Side-chain swaps in a nanobody against HypA

This site on the hydrogenase maturation factor HypA, from Eubacteriales, poses a mixed chemical problem. A binder must cover nonpolar side chains where a helix meets a strand, satisfy exposed backbone groups, and accommodate the charges on nearby loops.

Target sequence: MHEVSIMESTMNIISEKARENDLKVISKITIKIGELSGVMPDALTFAFNSLSRGTIAEGAEFLIERVDATAMCDECGIIFEIDHFNKLCPKCNKFSANILSGYELYVNTIEGE

Starting nanobody sequence: QVQLQESGGGLVQAGSSLRLACAATGSISSFDNIGWYRQAPGKQRGMVAIILSSGRTGYADSVKGRFTISRDNAKNTVYLQMNSLKPEDTATYYCHAKYGGGGGIIGERYDYWGQGTQVTVSS

Predicted starting complex, target first:
């Protein structure tokens, strides 16, 4: 499962961050997920609950922060919001390849003691 | 650990100019993009201007033609030149920098925010 594999990698990042900051227990984890990433929040949360058992992250609050998708027009330089279906510049009505945000997938913060 | 420090805000009359600066503790050429966001009371934080690692720039429609983003790699600083200021430009302005892209692989990449600088434009 794609989200399980993502969570395996996430647990490694979390463990390394905990060691770097001398954390004994993790109480809160925030993940940034872009609208265009294709990651399903519920599946990722399920994977966290399964893979965190027996670790210092067990029982931690697991929060997903969504990142809106945005682009920059090649022709006029306007920044605008996009989604999976509509990536056309509202001024030029042309397709833009310059995606500024929406593909995010990273550990934003961890908190603990 | 990257830190961003904004400066150059203030209280000005409509029609005036201001130049914001965002100084970084790391090399600004390492970011995928760096730029400015703003937030007025009761509103969502929104993109204002972005400069890509390639040097290409983009602007929100409401500021295009009045604001210019630039960078000085030697000084590790990004600037926002704000001309013809309007009362609706009143906001806290935040510098934001972002490493990397998505690509379906989770990482430790962080986006980084400054503490903000207030710009107030009176009528």
């Amino acid at each position: 499962m794609h989200e399980v594999s993502i969570m395996e990698s996430t647990m490694n990042i979390i463990s390394e961050k905990a060691r770097e900051n001398d954390l004994k227990v993790i109480s809160k984890i925030t993940i940034k997920i872009g609208e265009l990433s294709g990651v399903m929040p519920d599946a990722l949360t399920f994977a966290f609950n399964s893979l965190s058992r027996g670790t210092i992250a067990e029982g931690a609050e697991f929060l997903i922060e969504r990142v809106d998708a945005t682009a920059m027009c090649d022709e006029c330089g306007i920044i605008f919001e996009i989604d999976h279906f509509n990536k056309l510049c509202p001024k030029c009505n042309k397709f833009s390849a310059n995606i500024l945000s929406g593909y995010e997938l990273y550990v934003n913060t961890i908190e603990g003691e | 650990q990257v830190q961003l420090q904004e400066s150059g805000g203030g209280l000005v009359q409509a029609g005036s100019s201001l130049r914001l600066a965002c100084a970084a503790t790391g090399s600004i050429s390492s970011f995928d993009n760096i730029g400015w966001y703003r937030q007025a009371p009761g509103k969502q934080r929104g993109m204002v201007a972005i400069i890509l690692s390639s040097g290409r720039t983009g602007y929100a429609d409401s500021v295009k033609g009045r604001f210019t983003i630039s960078r000085d790699n030697a000084k590790n600083t990004v600037y926002l030149q704000m001309n013809s200021l309007k009362p609706e430009d009143t906001a806290t302005y935040y510098c934001h920098a972002k490493y990397g892209g998505g690509g379906g692989i989770i990482g430790e990449r962080y986006d980084y925010w400054g503490q903000g600088t207030q710009v107030t434009v009176s009528s």

All structures and effects described here are computed predictions and may not reflect real binding. Residues are numbered sequentially along each chain, without an antibody numbering scheme.

At the start, the nanobody's CDR3 loop lies against the target's helix and the strand around target Tyr106, while CDR2 and nearby framework residues meet the stretch from target Thr70 to Ile79. Every swap is in the binder. Each mutant is made from, and compared with, the best design so far, called the reference.

What would you expect Thr57→Lys with Ile105→Val to do to the strength of binding, if anything?

Prediction: Probably strengthen it, and this mutant becomes the reference. Before and after, binder position 57 in CDR2 only grazes target Met72 and Gly77, and binder position 105 in CDR3 only grazes target Leu105. Binder Arg56 gains a hydrogen bond to the backbone of target Asp74, so the benefit may be indirect. Neither swap can be credited alone.

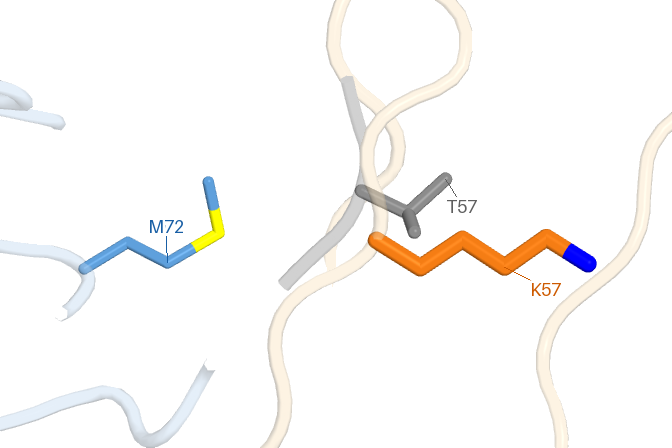
Thr57→Lys beside target Met72, with the old side chain gray, the new one orange and the target's residues blue. Only one of the repeated predictions is pictured each time, with dashes for its possible hydrogen bonds; the text follows the consensus of the predictions, so the two can differ.

Does Leu52→Phe bring about stronger binding than that of the reference?

Prediction: No, binding weakens, so leucine stays. Binder Leu52 in CDR2 rests against target Met72. An aromatic ring may be too bulky for that space, but the mutant cannot be placed reliably on the target, so its contacts are unknown.

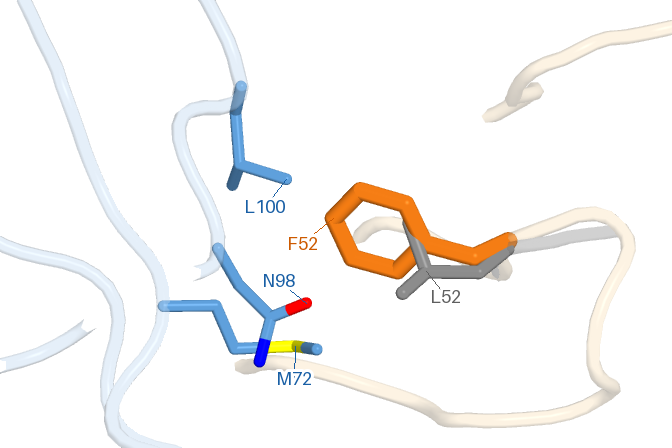
Leu52→Phe laid onto the earlier design's pose, with target Met72, Asn98 and Leu100.

Would you estimate that Gly107→Met improves, impairs or maintains binding?

Prediction: Likely impairs it, and the swap is dropped. Binder Gly107 in CDR3 forms backbone hydrogen bonds with target Leu105 and Val107. A long side chain might disturb this pairing, though the mutant yields no dependable bound structure to show it.

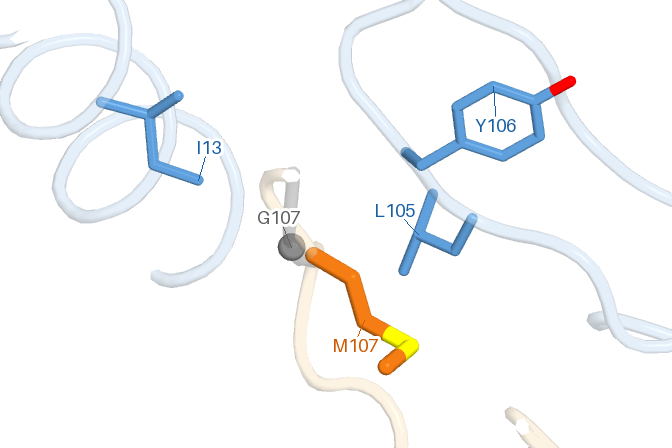
Gly107→Met with target Ile13, Leu105 and Tyr106.

If we introduce Tyr59→Phe and Asp111→Glu, should we expect the binder to improve?

Prediction: Yes, improvement is expected, and both swaps carry forward. Binder Phe59 in CDR2 keeps the backbone bonds to target Gly77 and Ile79, which need no hydroxyl. Binder Glu111 in CDR3 still touches and hydrogen-bonds to target Tyr106, but brings its negative charge near target Glu104, and binder Arg56 loses its packing against target Asp74. These contacts do not explain the gain.

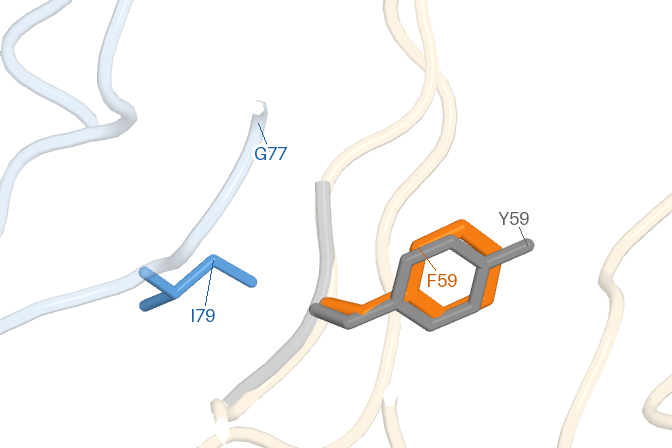
Tyr59→Phe with target Gly77 and Ile79.

Does the Gly107→Thr mutant gain or lose affinity compared with the reference?

Prediction: It loses a great deal of affinity and is set aside. The backbone bonds to target Leu105 and Val107 survive, binder Ile106 reaches target Ile13, and binder Glu111 is no longer close to target Glu104. However, binder Tyr110 loses its hydrogen bond to the backbone of target Leu105, and binder Ile50 leaves target Leu100. In this loop, threonine may force its neighbours into a costly rearrangement.

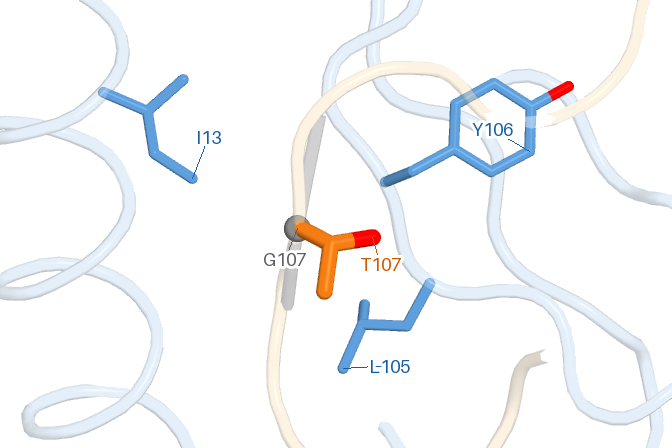
Gly107→Thr with target Ile13, Leu105 and Tyr106.

Does Leu52→Lys together with Gly107→Arg hurt or help binding?

Prediction: It hurts, and neither swap is kept. Binder Lys52 still meets target Met72, adds contact with target Leu100 and hydrogen-bonds to the backbone of target Ile99, while binder Arg107 preserves the backbone pairing. Yet binder Met47 parts from target Thr70 and Leu100, and binder Arg56 from target Met72. The lost packing may outweigh what the long, charged side chains add.

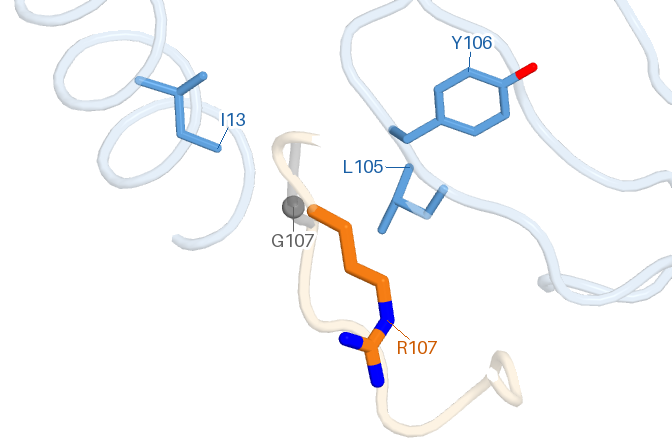
Gly107→Arg with target Ile13, Leu105 and Tyr106.

What, if anything, would you expect Tyr110→Ile to do to binding strength?

Prediction: Probably strengthen it, so isoleucine joins the reference. Binder Tyr110 in CDR3 lies against target Glu104 and Tyr106 and hydrogen-bonds to the backbone of target Leu105. Isoleucine retains only the contact with target Tyr106. The contacts alone do not account for the gain, but a compact, branched side chain may fit more easily beside that ring.

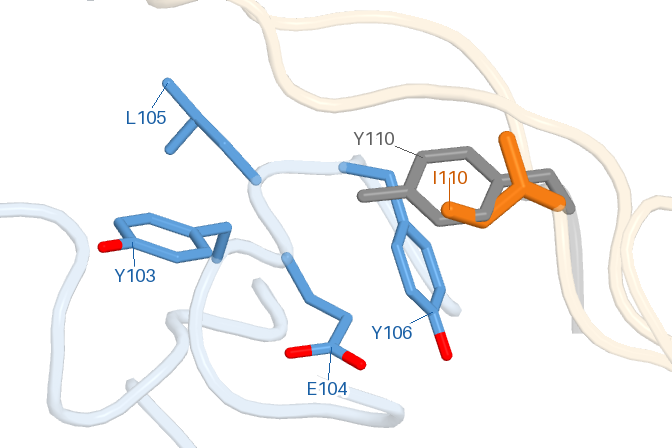
Tyr110→Ile with target Tyr103, Glu104, Leu105 and Tyr106.

Do Asn33→Leu and Ile106→Leu bring about stronger binding than that of the reference?

Prediction: No, binding weakens, and the reference stands. In CDR1, binder Leu33 settles against target Leu100, which asparagine hardly reaches. But where binder Ile106 nestles among target Ile6, Ser9, Thr10, Ile31, Leu105, Tyr106 and Val107, leucine meets only target Ile6 and Leu105. Binder Glu108 and Arg109 also lose packing against target Lys17 and Tyr106, respectively. The pocket may be sensitive to branching, although the paired swaps leave the cause open.

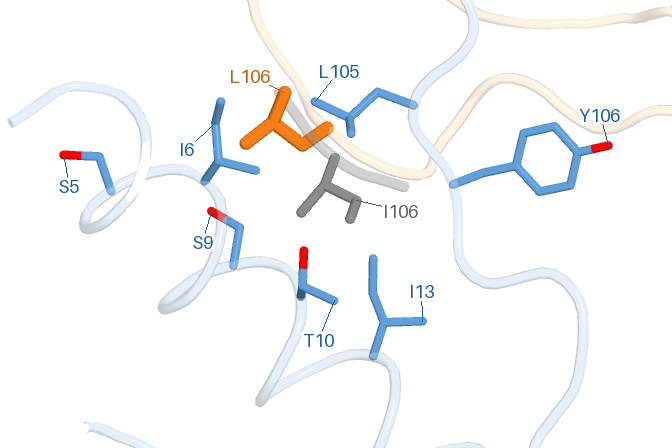
Ile106→Leu with target Ile6, Ser9, Thr10, Ile13, Leu105 and Tyr106.

On the present reference, would you estimate that Gly107→Thr improves, impairs or maintains binding?

Prediction: Likely improves it, and threonine is adopted. Binder Thr107 makes the same backbone bonds to target Leu105 and Val107 as glycine. This swap fares much worse in the earlier background, which differs only in having tyrosine at binder position 110. Perhaps isoleucine there leaves the loop room for threonine, whose branched side chain tends to favor an extended backbone.

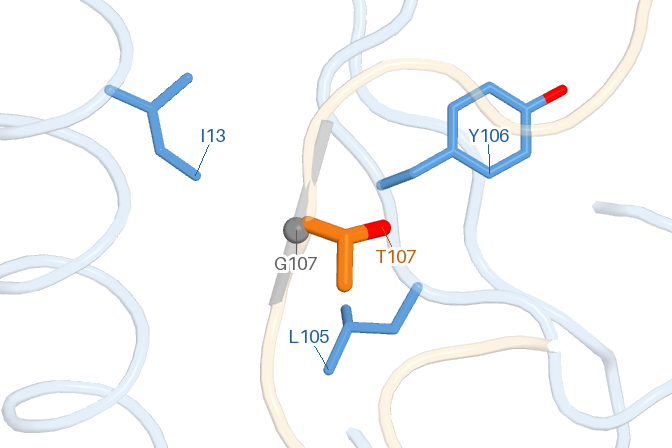
Gly107→Thr with target Ile13, Leu105 and Tyr106.

If we introduce Glu108→Arg, should we expect the binder to improve?

Prediction: No, expect no meaningful change, and glutamate stays. Binder Glu108 in CDR3 leans on target Lys17, whereas arginine forms a salt bridge with target Glu20. This part of the target offers both charges, so one partner may simply replace another.

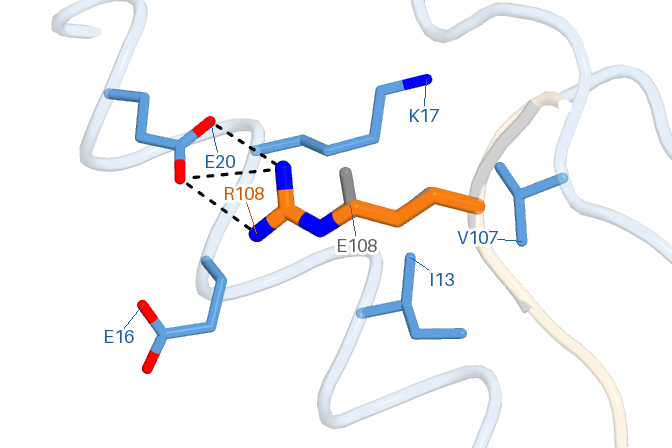
Glu108→Arg with target Ile13, Glu16, Lys17, Glu20 and Val107.

Does the mutant with Lys98→Asn and Ile106→Phe gain or lose affinity?

Prediction: It loses affinity heavily and is discarded. Binder Lys98 in CDR3 forms a salt bridge with target Glu104 and bonds to the backbone of target Leu100, while the shorter, neutral asparagine only hydrogen-bonds to that glutamate. Binder Phe106 gives up target Ile6, Ser9 and Ile31, and binder Thr107 and Arg109 lose their backbone bonds to target Val107. Both the missing charge and an ill-fitting ring could contribute.

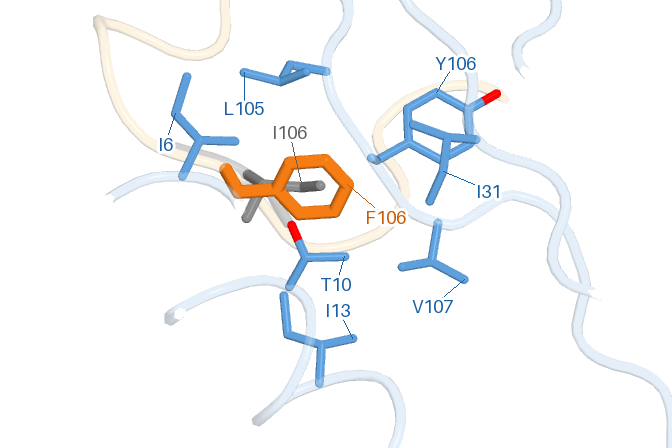
Ile106→Phe with target Ile6, Thr10, Ile13, Ile31 and Leu105 to Val107.

Would you say that Asn33→Gln with Glu108→Asp hurts or helps binding?

Prediction: It hurts, so both swaps are dropped. Binder Gln33 turns a marginal contact with target Leu100 into a hydrogen bond to its backbone, and binder Asp108 replaces packing against target Lys17 with a salt bridge. Binder Arg109, though, loses a hydrogen bond to target Asn108. The contacts give no clear reason for the decline.

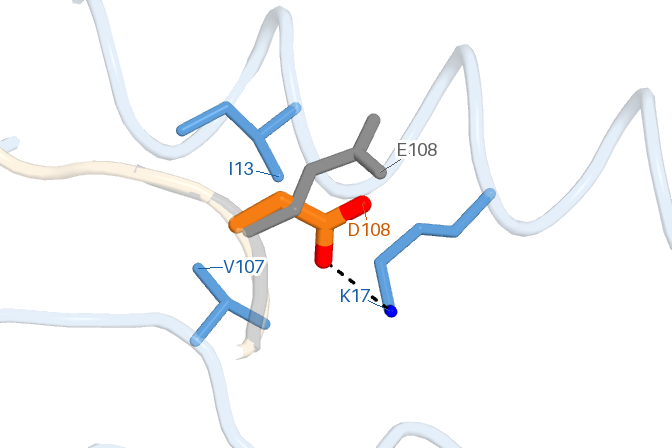
Glu108→Asp with target Ile13, Lys17 and Val107.

What would you expect Arg109→Lys and Glu111→Asp to do to the strength of binding?

Prediction: Probably weaken it, leaving the reference unchanged. Binder Lys109 keeps most of arginine's contacts but lacks its hydrogen bond to the backbone of target Asn108. Binder Asp111 avoids the like charge of target Glu104 and still hydrogen-bonds to target Tyr106, but no longer packs against it. Both charges are conserved, which suggests that reach and shape matter.

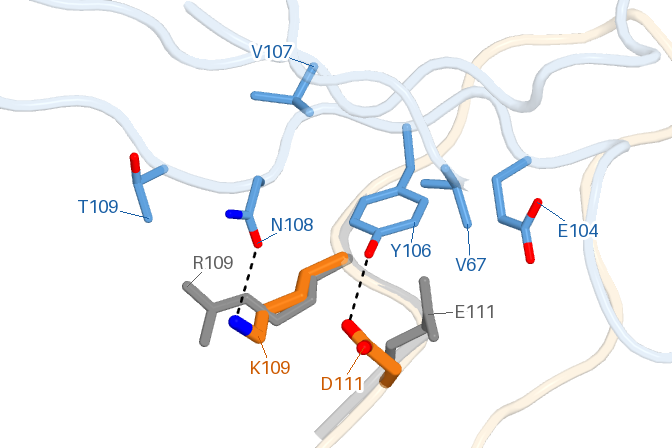
Arg109→Lys and Glu111→Asp with target Val67, Glu104 and Tyr106 to Thr109.

Do Ile106→Phe and Ile110→Leu bring about stronger binding than that of the reference?

Prediction: No, binding weakens greatly, and neither is retained. Binder Phe106 merely brushes target Leu105 instead of filling the pocket between helix and strand, and binder Leu110 scarcely reaches target Tyr106. Binder Arg109 also loses its backbone bond to target Val107. Being nonpolar is apparently not enough to seat this loop.

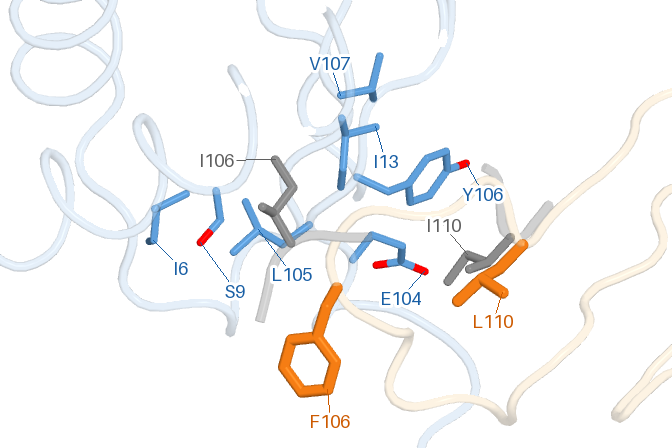
Ile106→Phe and Ile110→Leu with target Ile6, Ser9, Ile13 and Glu104 to Val107.

Is Arg56→Val with Thr107→Ser likely to improve, impair or maintain binding?

Prediction: Likely impairs it severely, so the reference holds. Binder Val56 still touches target Met72 but cannot reproduce arginine's salt bridge and hydrogen bond with target Asp74. Binder Ser107 keeps the backbone pairing. Elsewhere, binder Phe59 loses its backbone bond to target Ile79, and binder Met47 leaves target Thr70 and Leu100. The CDR2 side seems to loosen, though either swap may contribute.

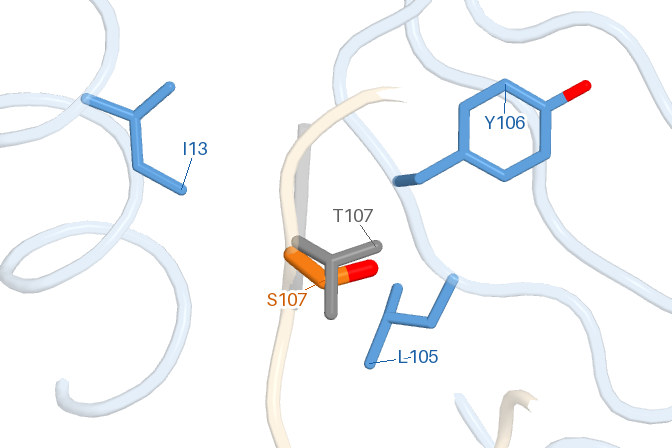
Thr107→Ser with target Ile13, Leu105 and Tyr106.

If we introduce Leu52→His, should we expect the binder to improve?

Prediction: No, expect a steep decline, and leucine remains. Binder His52 loses the contact with target Met72 and only skims target Leu100. A rigid, polar ring is plausibly a poor substitute for an aliphatic side chain beside methionine.

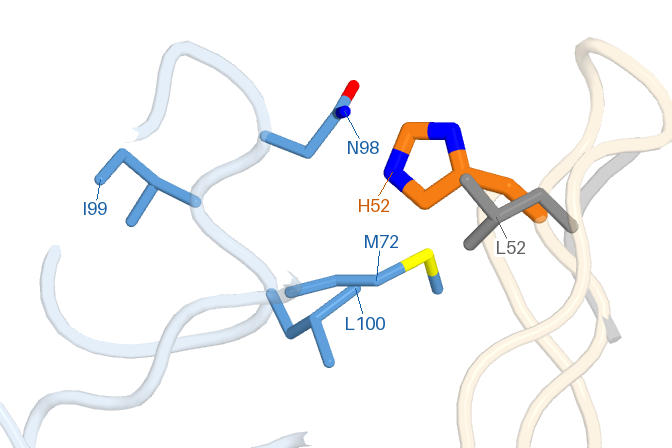
Leu52→His with target Met72, Asn98, Ile99 and Leu100.

Does the mutant with Phe59→Tyr and Thr107→Gly gain or lose affinity compared with the reference?

Prediction: It loses affinity, so neither reversion is kept. Binder position 59 still pairs with the backbone of target Gly77 and Ile79, and binder position 107 with that of target Leu105 and Val107. The unchanged bonds leave the loss unexplained, although glycine's flexibility is one possible cost.

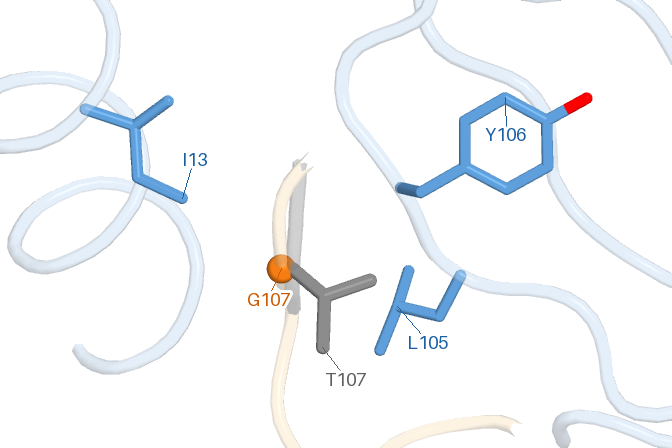
Thr107→Gly with target Ile13, Leu105 and Tyr106.

Does Leu52→Pro combined with Arg109→Trp hurt or help binding?

Prediction: It hurts badly, and the mutant is rejected. No trustworthy bound arrangement emerges, so any explanation is tentative. Proline could distort CDR2 where binder Leu52 meets target Met72, and tryptophan is unlikely to reproduce the hydrogen bonds from binder Arg109 to target Asn108.

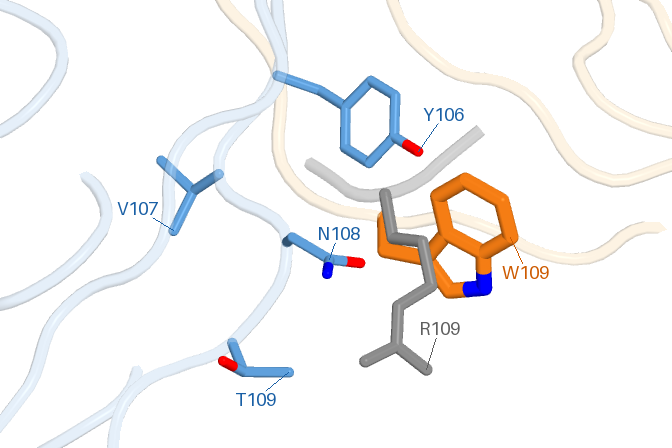
Arg109→Trp with target Tyr106, Val107, Asn108 and Thr109.

What would you expect Ile110→Met to do to binding strength, if anything?

Prediction: Probably weaken it a great deal, so isoleucine stays. Binder Met110 keeps the contact with target Tyr106 and adds one with target Glu104, which does not explain the drop. Tyrosine also reaches that glutamate and also trails isoleucine, suggesting that compact shape matters more here than extra contact.

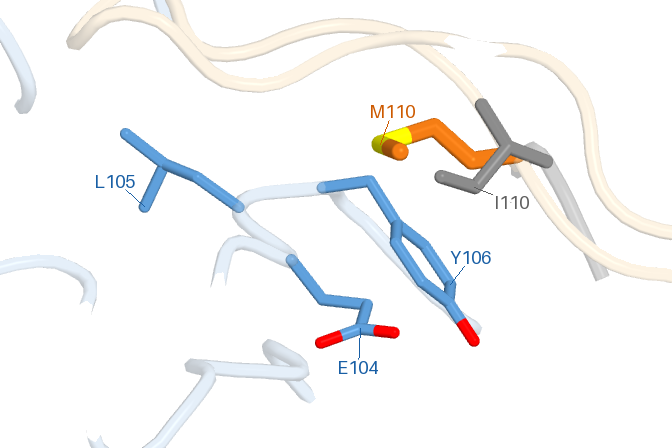
Ile110→Met with target Glu104, Leu105 and Tyr106.

The best design overall carries Thr57→Lys, Tyr59→Phe, Ile105→Val, Gly107→Thr, Tyr110→Ile and Asp111→Glu. It is predicted to be far better than the starting nanobody, and its interface is modelled with confidence.

Final sequence: QVQLQESGGGLVQAGSSLRLACAATGSISSFDNIGWYRQAPGKQRGMVAIILSSGRKGFADSVKGRFTISRDNAKNTVYLQMNSLKPEDTATYYCHAKYGGGGGVITERIEYWGQGTQVTVSS

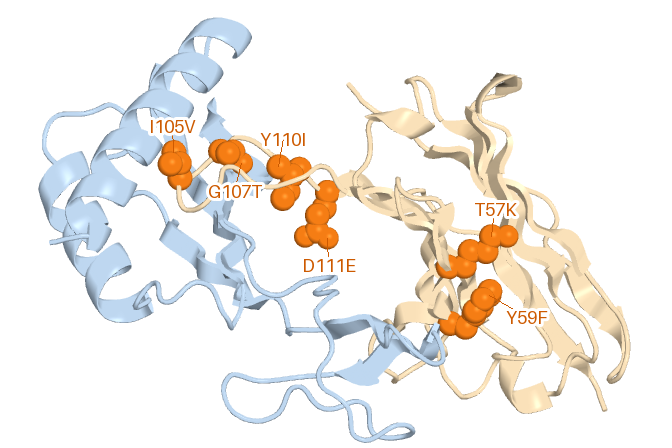
The whole final complex, with the target pale blue, the binder pale orange and the side chains that differ from the start as orange spheres.

The predictions favor a CDR3 that pairs its backbone with target Leu105 and Val107 while binder Ile106 fills the pocket between helix and strand. They favor a compact, branched isoleucine at binder position 110 and, with that in place, threonine at 107. Around this core, binder Lys98 offers a positive charge to target Glu104, binder Arg109 hydrogen-bonds to target Asn108, and binder Glu111 reaches target Tyr106, although these three are varied only in paired swaps. Binder position 108 accepts glutamate or arginine.

On the CDR2 side, the favored design sets aliphatic Leu52 against target Met72, positive Arg56 against target Asp74, and the backbone of Phe59 along target Gly77 and Ile79. Binder Met47 and Ile50 add nonpolar cover for target Ile79 and Leu100.

The predictions disfavor phenylalanine or histidine at binder position 52, methionine at 110, and threonine at 107 alongside Tyr110. Mutants with long side chains at 107, tried only with Tyr110 present, also fall behind, as does every pair that replaces Ile106. An added contact seems to count for less than a shape that leaves the surrounding packing and backbone pairing intact.